The target is a KTSC domain-containing protein from Hyphomicrobiales, possibly just one domain of it.

Target sequence: MHMKPVKSSMISQVGYDAAKKVLHVHFPSGAQYEYHEVEPETHLALISAKSIGQHFIKHVRGVFKHRQIEATK

Starting nanobody (VHH), numbered sequentially along the chain: QVQLVESGGGLVQAGGSLRLSCAASGITVSNYWMAWYRQDPGKQRALVARIYRSGSTHYDDSVKGRFTISRDNAKNTVHLQMNSLKPEDTAVYYCNAEDVSTEEDYWGQGTQVTVSS

Predicted structure:
């Protein structure tokens, strides 16, 4: 899975596994989350949003089942 | 001018069913993220179900297996089939359309659903 930096004060990197429909989100704090059952359309909308952080809050956080991954420091 | 008009709400006994409808004008429902939200008094609106442009759906965990969102492109309507209703489903239900590219939201006026025990 390939993480890519994004321009946002809220999240630092985003990755997407289309085969598993898992969205990976890394935060500036070092926290890492997986969001499950995320369709490709949702991933595309997030990375194309005017404000990636605001889109994440509105349409991803609290919407999809998630799991925190142990951060690598 | 965009208009969303909900209908189908009402009073129903627990275990019963209701079918909500949202008639849209000024937009084509297949081009928007269409959703149903519900609101308890004094709380913010909460997502119940969404149908994406692709036809894929998402449901809040509290309604999975009981509610079904669907879209009728020919009639330009969206529906929420609500089965096995519980008193905690009592709320005002709102139809929502979001333009993904501009992130503008459109809202209906809401329809009351009341589930008696």
């Amino acid at each position: 899975m390939h993480m890519k930096p994004v321009k946002s004060s809220m999240i630092s990197q985003v990755g997407y596994d289309a085969a598993k429909k898992v969205l990976h989100v890394h935060f500036p704090s070092g926290a890492q989350y997986e969001y499950h059952e995320v369709e490709p359309e949702t991933h595309l909308a997030l990375i194309s949003a005017k404000s990636i952080g605001q889109h994440f809050i509105k349409h991803v956080r609290g919407v999809f089942k998630h799991r925190q991954i142990e951060a690598t420091k | 001018q965009v208009q969303l008009v909900e209908s189908g709400g009402g009073l129903v006994q627990a275990g019963g069913s209701l079918r909500l409808s949202c008639a849209a004008s000024g937009i084509t429902v297949s081009n928007y993220w269409m959703a149903w939200y519900r609101q308890d008094p004094g709380k913010q609106r909460a997502l119940v179900a969404r149908i994406y442009r692709s036809g894929s759906t998402h449901y809040d965990d509290s309604v999975k297996g009981r509610f079904t969102i669907s879209r009728d492109n020919a009639k330009n309507t969206v529906h929420l089939q609500m089965n096995s209703l519980k008193p905690e489903d009592t709320a005002v239900y709102y139809c929502n359309a979001e333009d993904v590219s501009t992130e503008e939201d459109y809202w209906g006026q809401g329809t009351q659903v009341t589930v008696s025990s």

All structures and binding outcomes here are computed predictions, with no measured affinity behind them.

## Design 1

With W33->S in the binder's CDR1, the modelled interface deteriorates sharply. The tryptophan hydrogen-bonds to target E41 and lies against E41, T42, A45, H55 and H59, all in helices. With serine, the binder cannot be placed reliably, probably because so small a side chain leaves most of that surface uncovered.

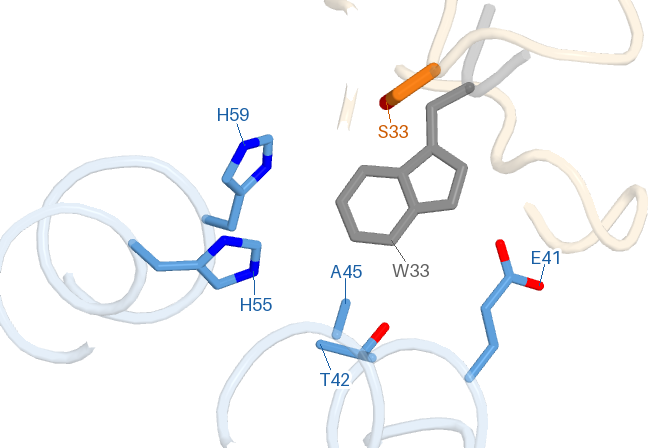
W33->S near E41, T42, A45, H55 and H59, with the old side chain gray, the new one orange and target residues blue. The close-ups each come from a single predicted structure, whose polar contacts are dashed; the text follows the consensus of the predictions, so the two can differ.

## Design 2

S56->N, in CDR2, leaves the modelled interface about level with the running best, still the starting nanobody. Serine rests against target E39, and asparagine keeps that contact while adding a hydrogen bond. A bond to a loop carboxylate may gain little over the water it displaces. S56 stays.

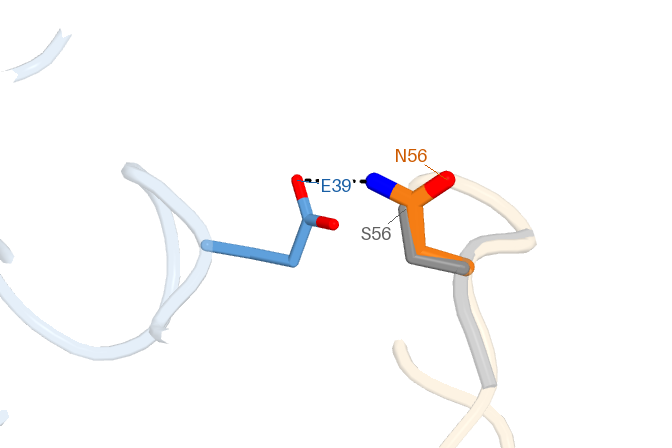
S56->N beside target E39.

## Design 3

The modelled interface deteriorates with R53->Y in CDR2. Arginine forms a salt bridge and a backbone hydrogen bond with target E41, whereas the tyrosine variant has no dependable placement. The large, neutral ring may fit this spot poorly, though the contacts do not settle the cause. R53 is retained.

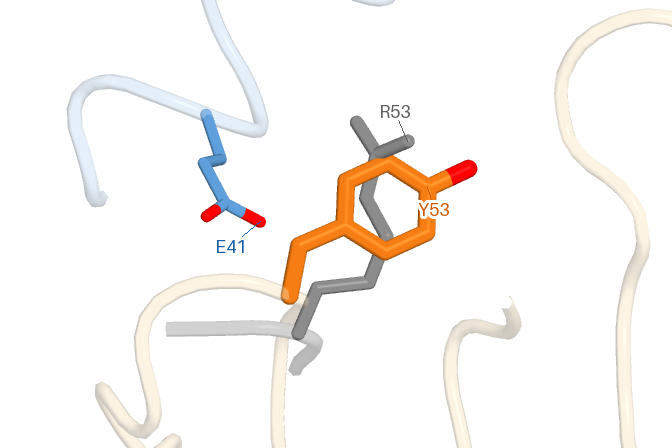
R53->Y beside target E41.

## Design 4

W33->R makes the modelled interface deteriorate severely. The tryptophan's contacts, from target E41 across to H59, give way to an uncertain binding arrangement. Arginine is long and could in principle pair with E41, yet it fares badly, as serine does. This suggests that the site needs the broad, flat indole ring more than length or hydrogen-bonding ability.

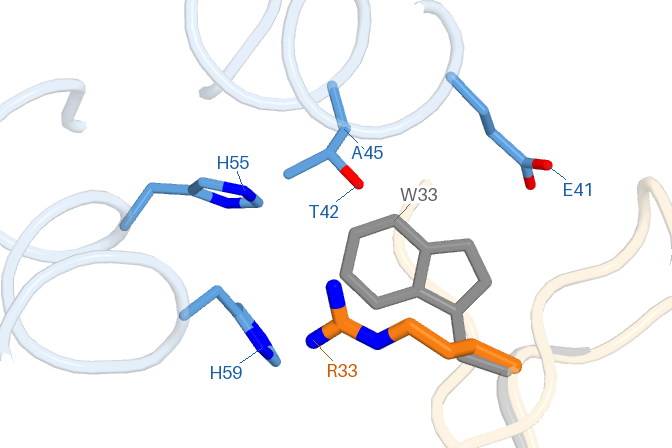
W33->R laid onto the earlier design's pose, with target E41, T42, A45, H55 and H59.

## Design 5

Under the paired CDR2 replacements R50->N/R53->T, the modelled interface deteriorates greatly. Binder R50 only grazes target H59, while R53 holds the salt bridge to E41, and the variant settles into no credible position. Removing both positive charges opposite a glutamate-rich patch may matter, as may a change in the loop's shape. Neither replacement can be blamed individually, and both are dropped.

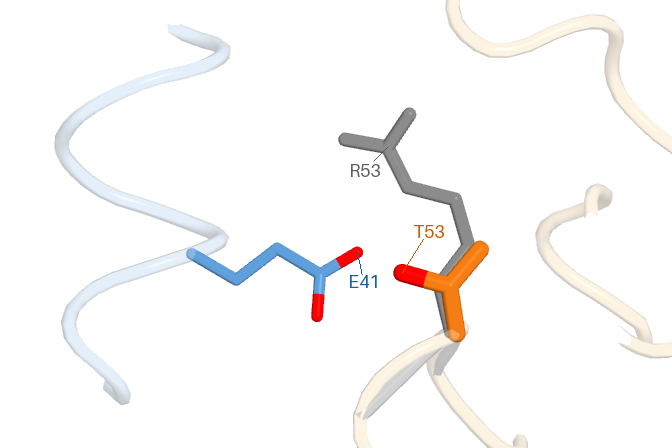
R53->T laid onto the earlier design's pose, next to target E41.

## Design 6

R53->H leaves the modelled interface essentially unchanged. Histidine makes no lasting contact with the target, so both links from this position to E41 disappear. Binder W33 also loses its hydrogen bond to E41, S54 loses its backbone bond to the same residue, and framework L47 leaves target V63. Meanwhile, binder Y52 gains a hydrogen bond to T42, and D61 approaches the like-charged target E37.

The salt bridge therefore appears dispensable, and its loss alone cannot explain the tyrosine result. The starting nanobody remains the running best.

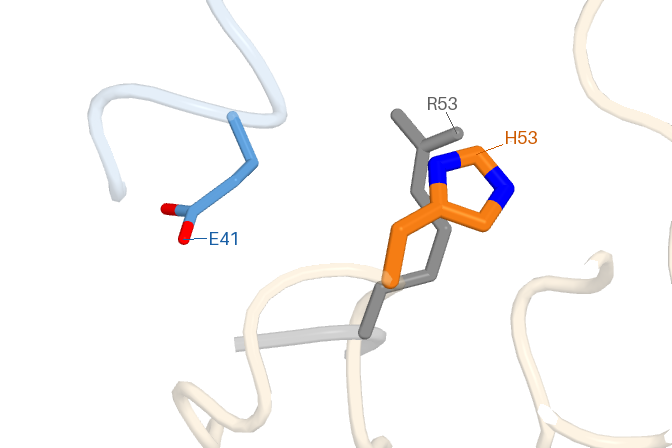
R53->H beside target E41.

## Design 7

Y52->K/H58->F, both in CDR2, causes a large deterioration of the modelled interface. Binder Y52 lightly brushes target E41, T42 and F64. Binder H58 hydrogen-bonds to the backbone of V63 and sits against V63 and F64. The variant's position on the target is unresolved. Phenylalanine cannot make the histidine's hydrogen bond, and lysine removes an aromatic ring, so either could be responsible.

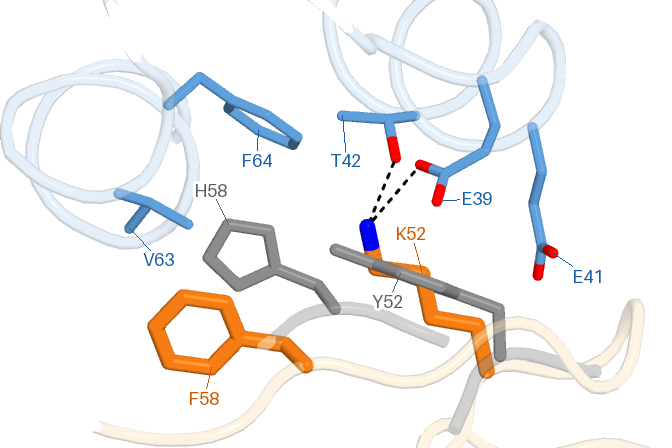
Y52->K/H58->F with target E39, E41, T42, V63 and F64.

## Design 8

The modelled interface holds steady with E103->S in CDR3. The glutamate only skims target A49, K50, H55 and K58, and serine keeps just a faint contact with K58. Despite the nearby lysines, the negative charge seems to contribute little in this arrangement. The replacement is not carried forward.

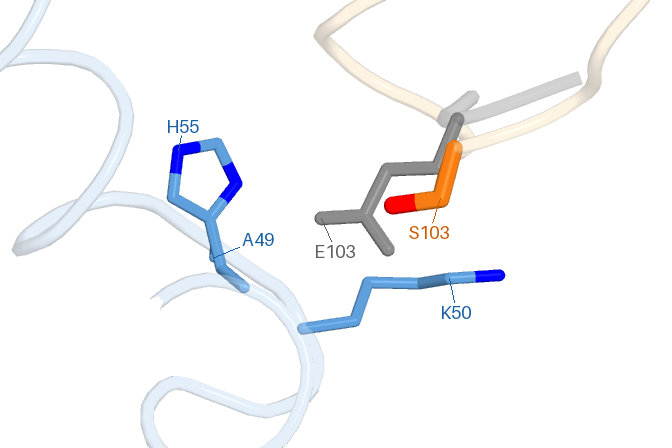
E103->S near target A49, K50 and H55.

## Design 9

S101->Q, also in CDR3, makes no appreciable difference to the modelled interface. Neither side chain has a persistent contact with the target, so the longer amide presumably just meets solvent. S101 stays.

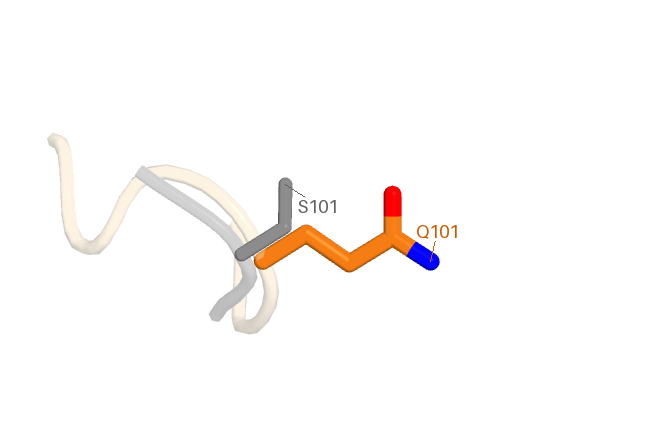
S101->Q, with no target residue close enough to be drawn.

## Design 10

With E103->D, the modelled interface again stays about the same. Aspartate keeps the charge on a shorter side chain and retains slight contacts with target H55 and K58, but not with A49 or K50. Binder L47 also loses touch with target V63, at no evident cost. The running best keeps E103.

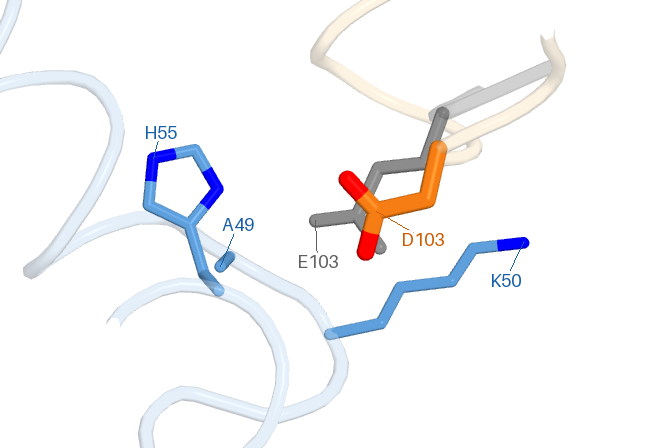
E103->D near target A49, K50 and H55.

## Design 11

After E98->Q in CDR3, the modelled interface deteriorates. Glutamate forms a salt bridge with target K58, and both hydrogen-bonds to and leans against H59. Glutamine keeps the H59 contacts but offers K58 only a neutral hydrogen bond. One reading is that a polar group here is costly to strip of water, and the amide repays that cost less well than a charge pair. E98 is retained.

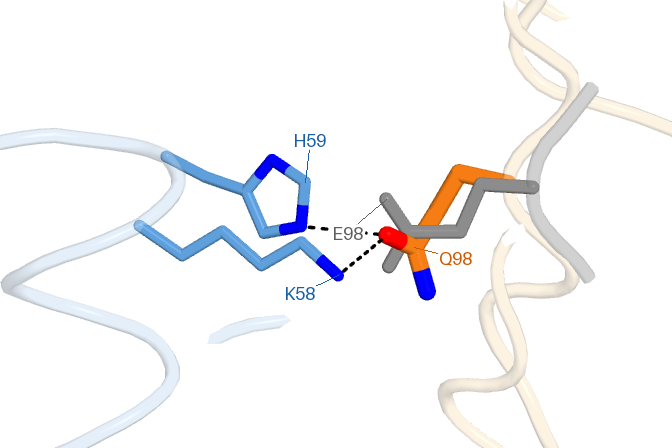
E98->Q with target K58 and H59.

## Design 12

The modelled interface improves with R53->H/E98->V. H53 again has no stable target contact. V98 gives up the salt bridge to target K58 and the hydrogen bond to H59, keeping only close contact with H59. In CDR2, Y52 gains hydrogen bonds to target E39 and T42, and S56 gains one to E41. The W33 hydrogen bond and S54 backbone bond to E41 are lost, along with the contact between L47 and target V63.

R53->H alone is neutral, so the gain appears to need valine, though valine is not tested without H53. Unlike glutamine, a small hydrophobic side chain can cover H59 without burying a polar group. This design becomes the running best.

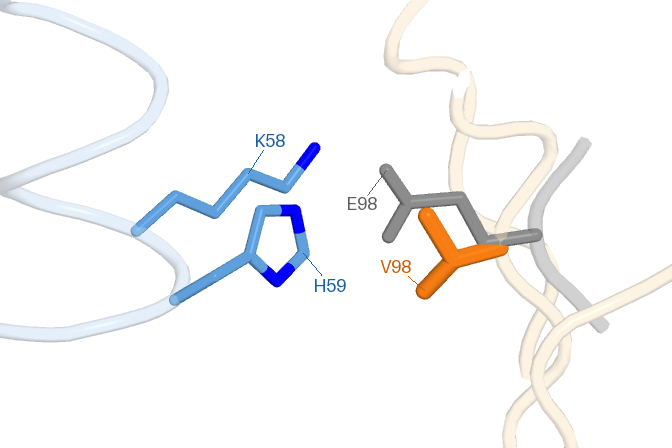
E98->V with target K58 and H59.

## Design 13

S56->K/V98->Q makes the modelled interface deteriorate steeply from the new running best. Binder S56 hydrogen-bonds to target E41 and V98 lies against H59, but the variant cannot be positioned with any certainty. Glutamine at 98 is already unfavorable in design 11, and lysine may be too long for position 56 despite the nearby glutamates. Their shares of the loss cannot be separated, and neither is kept.

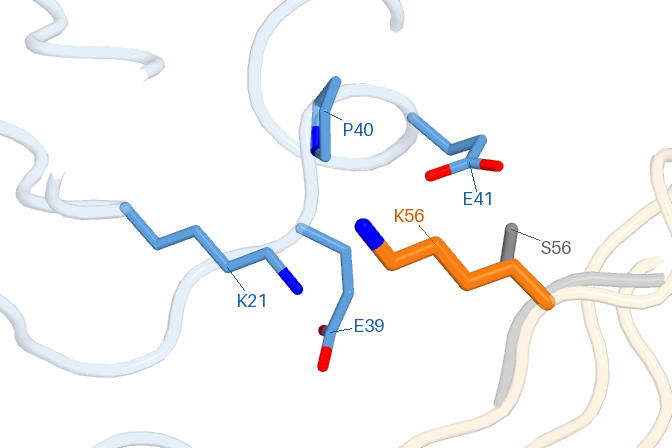
S56->K laid onto the earlier design's pose, with target K21, E39, P40 and E41.

## Design 14

For H58->W, the modelled interface deteriorates heavily. In the running best, binder H58 hydrogen-bonds to target E39 and nestles against E39 and F64. Tryptophan yields no reliable complex. It can also donate a hydrogen bond, but its much larger ring probably cannot take up the same position against these loop residues.

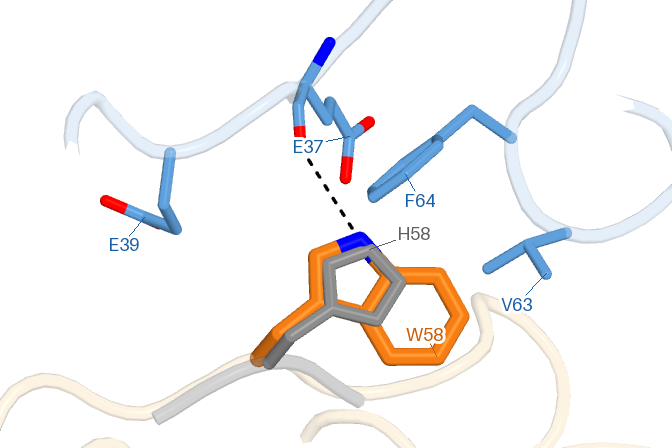
H58->W with target E37, E39, V63 and F64.

## Design 15

S56->N, now made alongside H53 and V98, improves the modelled interface. Asparagine preserves the serine's hydrogen bond to target E41 and also presses against that residue, while binder L47 regains contact with target V63. In design 2 the same replacement engages E39 and changes little. Here position 56 works with E41, where the slightly larger side chain seems to fit more snugly. N56 joins the running best.

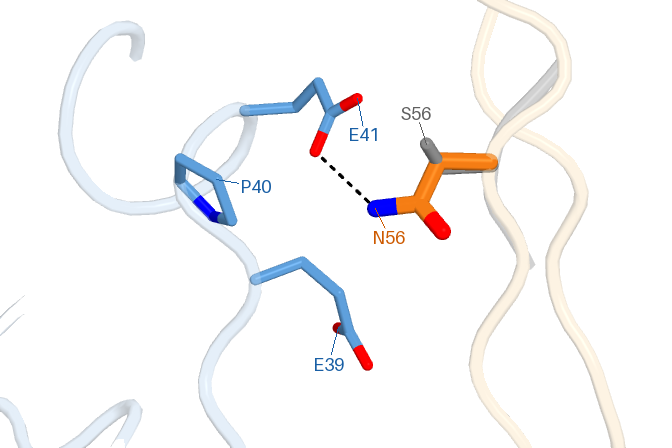
S56->N with target E39, P40 and E41.

## Design 16

H58->Y brings a large deterioration in the modelled interface. Binder H58 now hydrogen-bonds to target E39 and the backbone of E37, and fits against E37, E39 and F64. With tyrosine, the placement becomes unreliable. Every design with a larger aromatic ring here fares badly, although phenylalanine is tested only with a second replacement. The compact imidazole and the placement of its nitrogens are probably what suit this spot, and H58 stays.

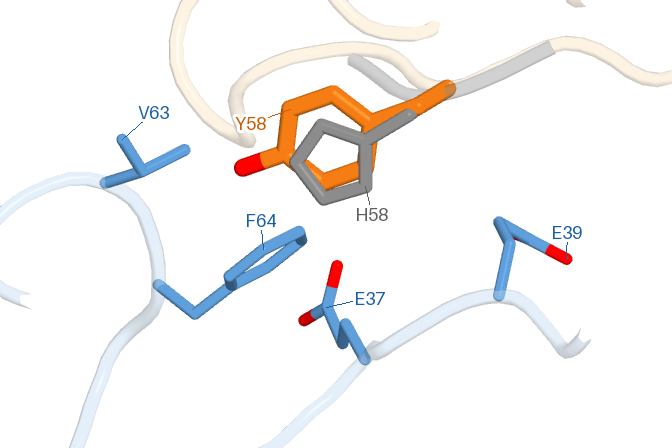
H58->Y with target E37, E39, V63 and F64.

## Design 17

When E103->S is made on the current running best, the modelled interface improves. Unlike in design 8, the glutamate is closely engaged, touching and hydrogen-bonding to target H55 and making a backbone hydrogen bond to K58. Serine keeps both H55 interactions, and the backbone bond moves to H59. Binder E104 takes over the salt bridge with K58 from D105, which now rests against H59. The shorter side chain may let CDR3 settle closer to this helix. S103 is kept.

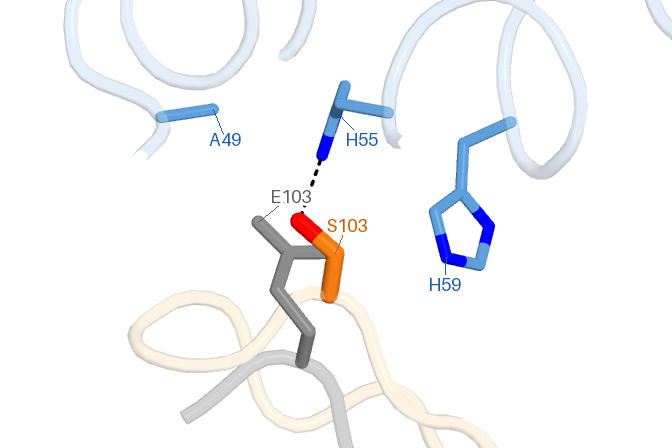
E103->S with target A49, H55 and H59.

## What the target favors

The best design overall carries R53->H/S56->N/E98->V/E103->S. Its modelled interface is confidently placed and greatly improved over the start.

Final sequence: QVQLVESGGGLVQAGGSLRLSCAASGITVSNYWMAWYRQDPGKQRALVARIYHSGNTHYDDSVKGRFTISRDNAKNTVHLQMNSLKPEDTAVYYCNAVDVSTSEDYWGQGTQVTVSS

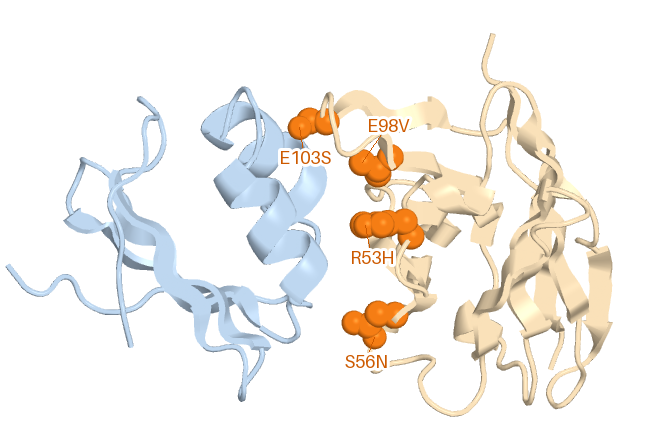
The final complex, with the target pale blue, the binder pale orange and the side chains that differ from the start as orange spheres.

The predictions favor a broad aromatic side chain at binder position 33, where tryptophan covers target E41, T42, A45 and H55, with V100 also meeting A45. At the target's acidic patch, they favor hydrogen-bonding side chains in CDR2: Y52 for E39 and T42, S54 and N56 for E41, and a compact H58 for E37 and E39, beside F64. Position 53 needs no salt bridge and accepts histidine.

Along the helix bearing target H55, K58 and H59, the favored combination is a small hydrophobic V98, tested together with H53, a short polar S103, and an acidic E104 to pair with K58. The framework adds L47 against target V63 and salt bridges from binder D61 to target K65 and from binder K64 to target E37, although D61 also lies near the like-charged E37.

The predictions disfavor serine or arginine at binder position 33, tyrosine at 53, larger rings at 58 and glutamine at 98. Lysine at 52 or 56 and the pair R50->N/R53->T are also suspect, though judged only in combination. N56 and S103 help only after other replacements are in place, so a neutral replacement can be worth revisiting once the contacts around it shift.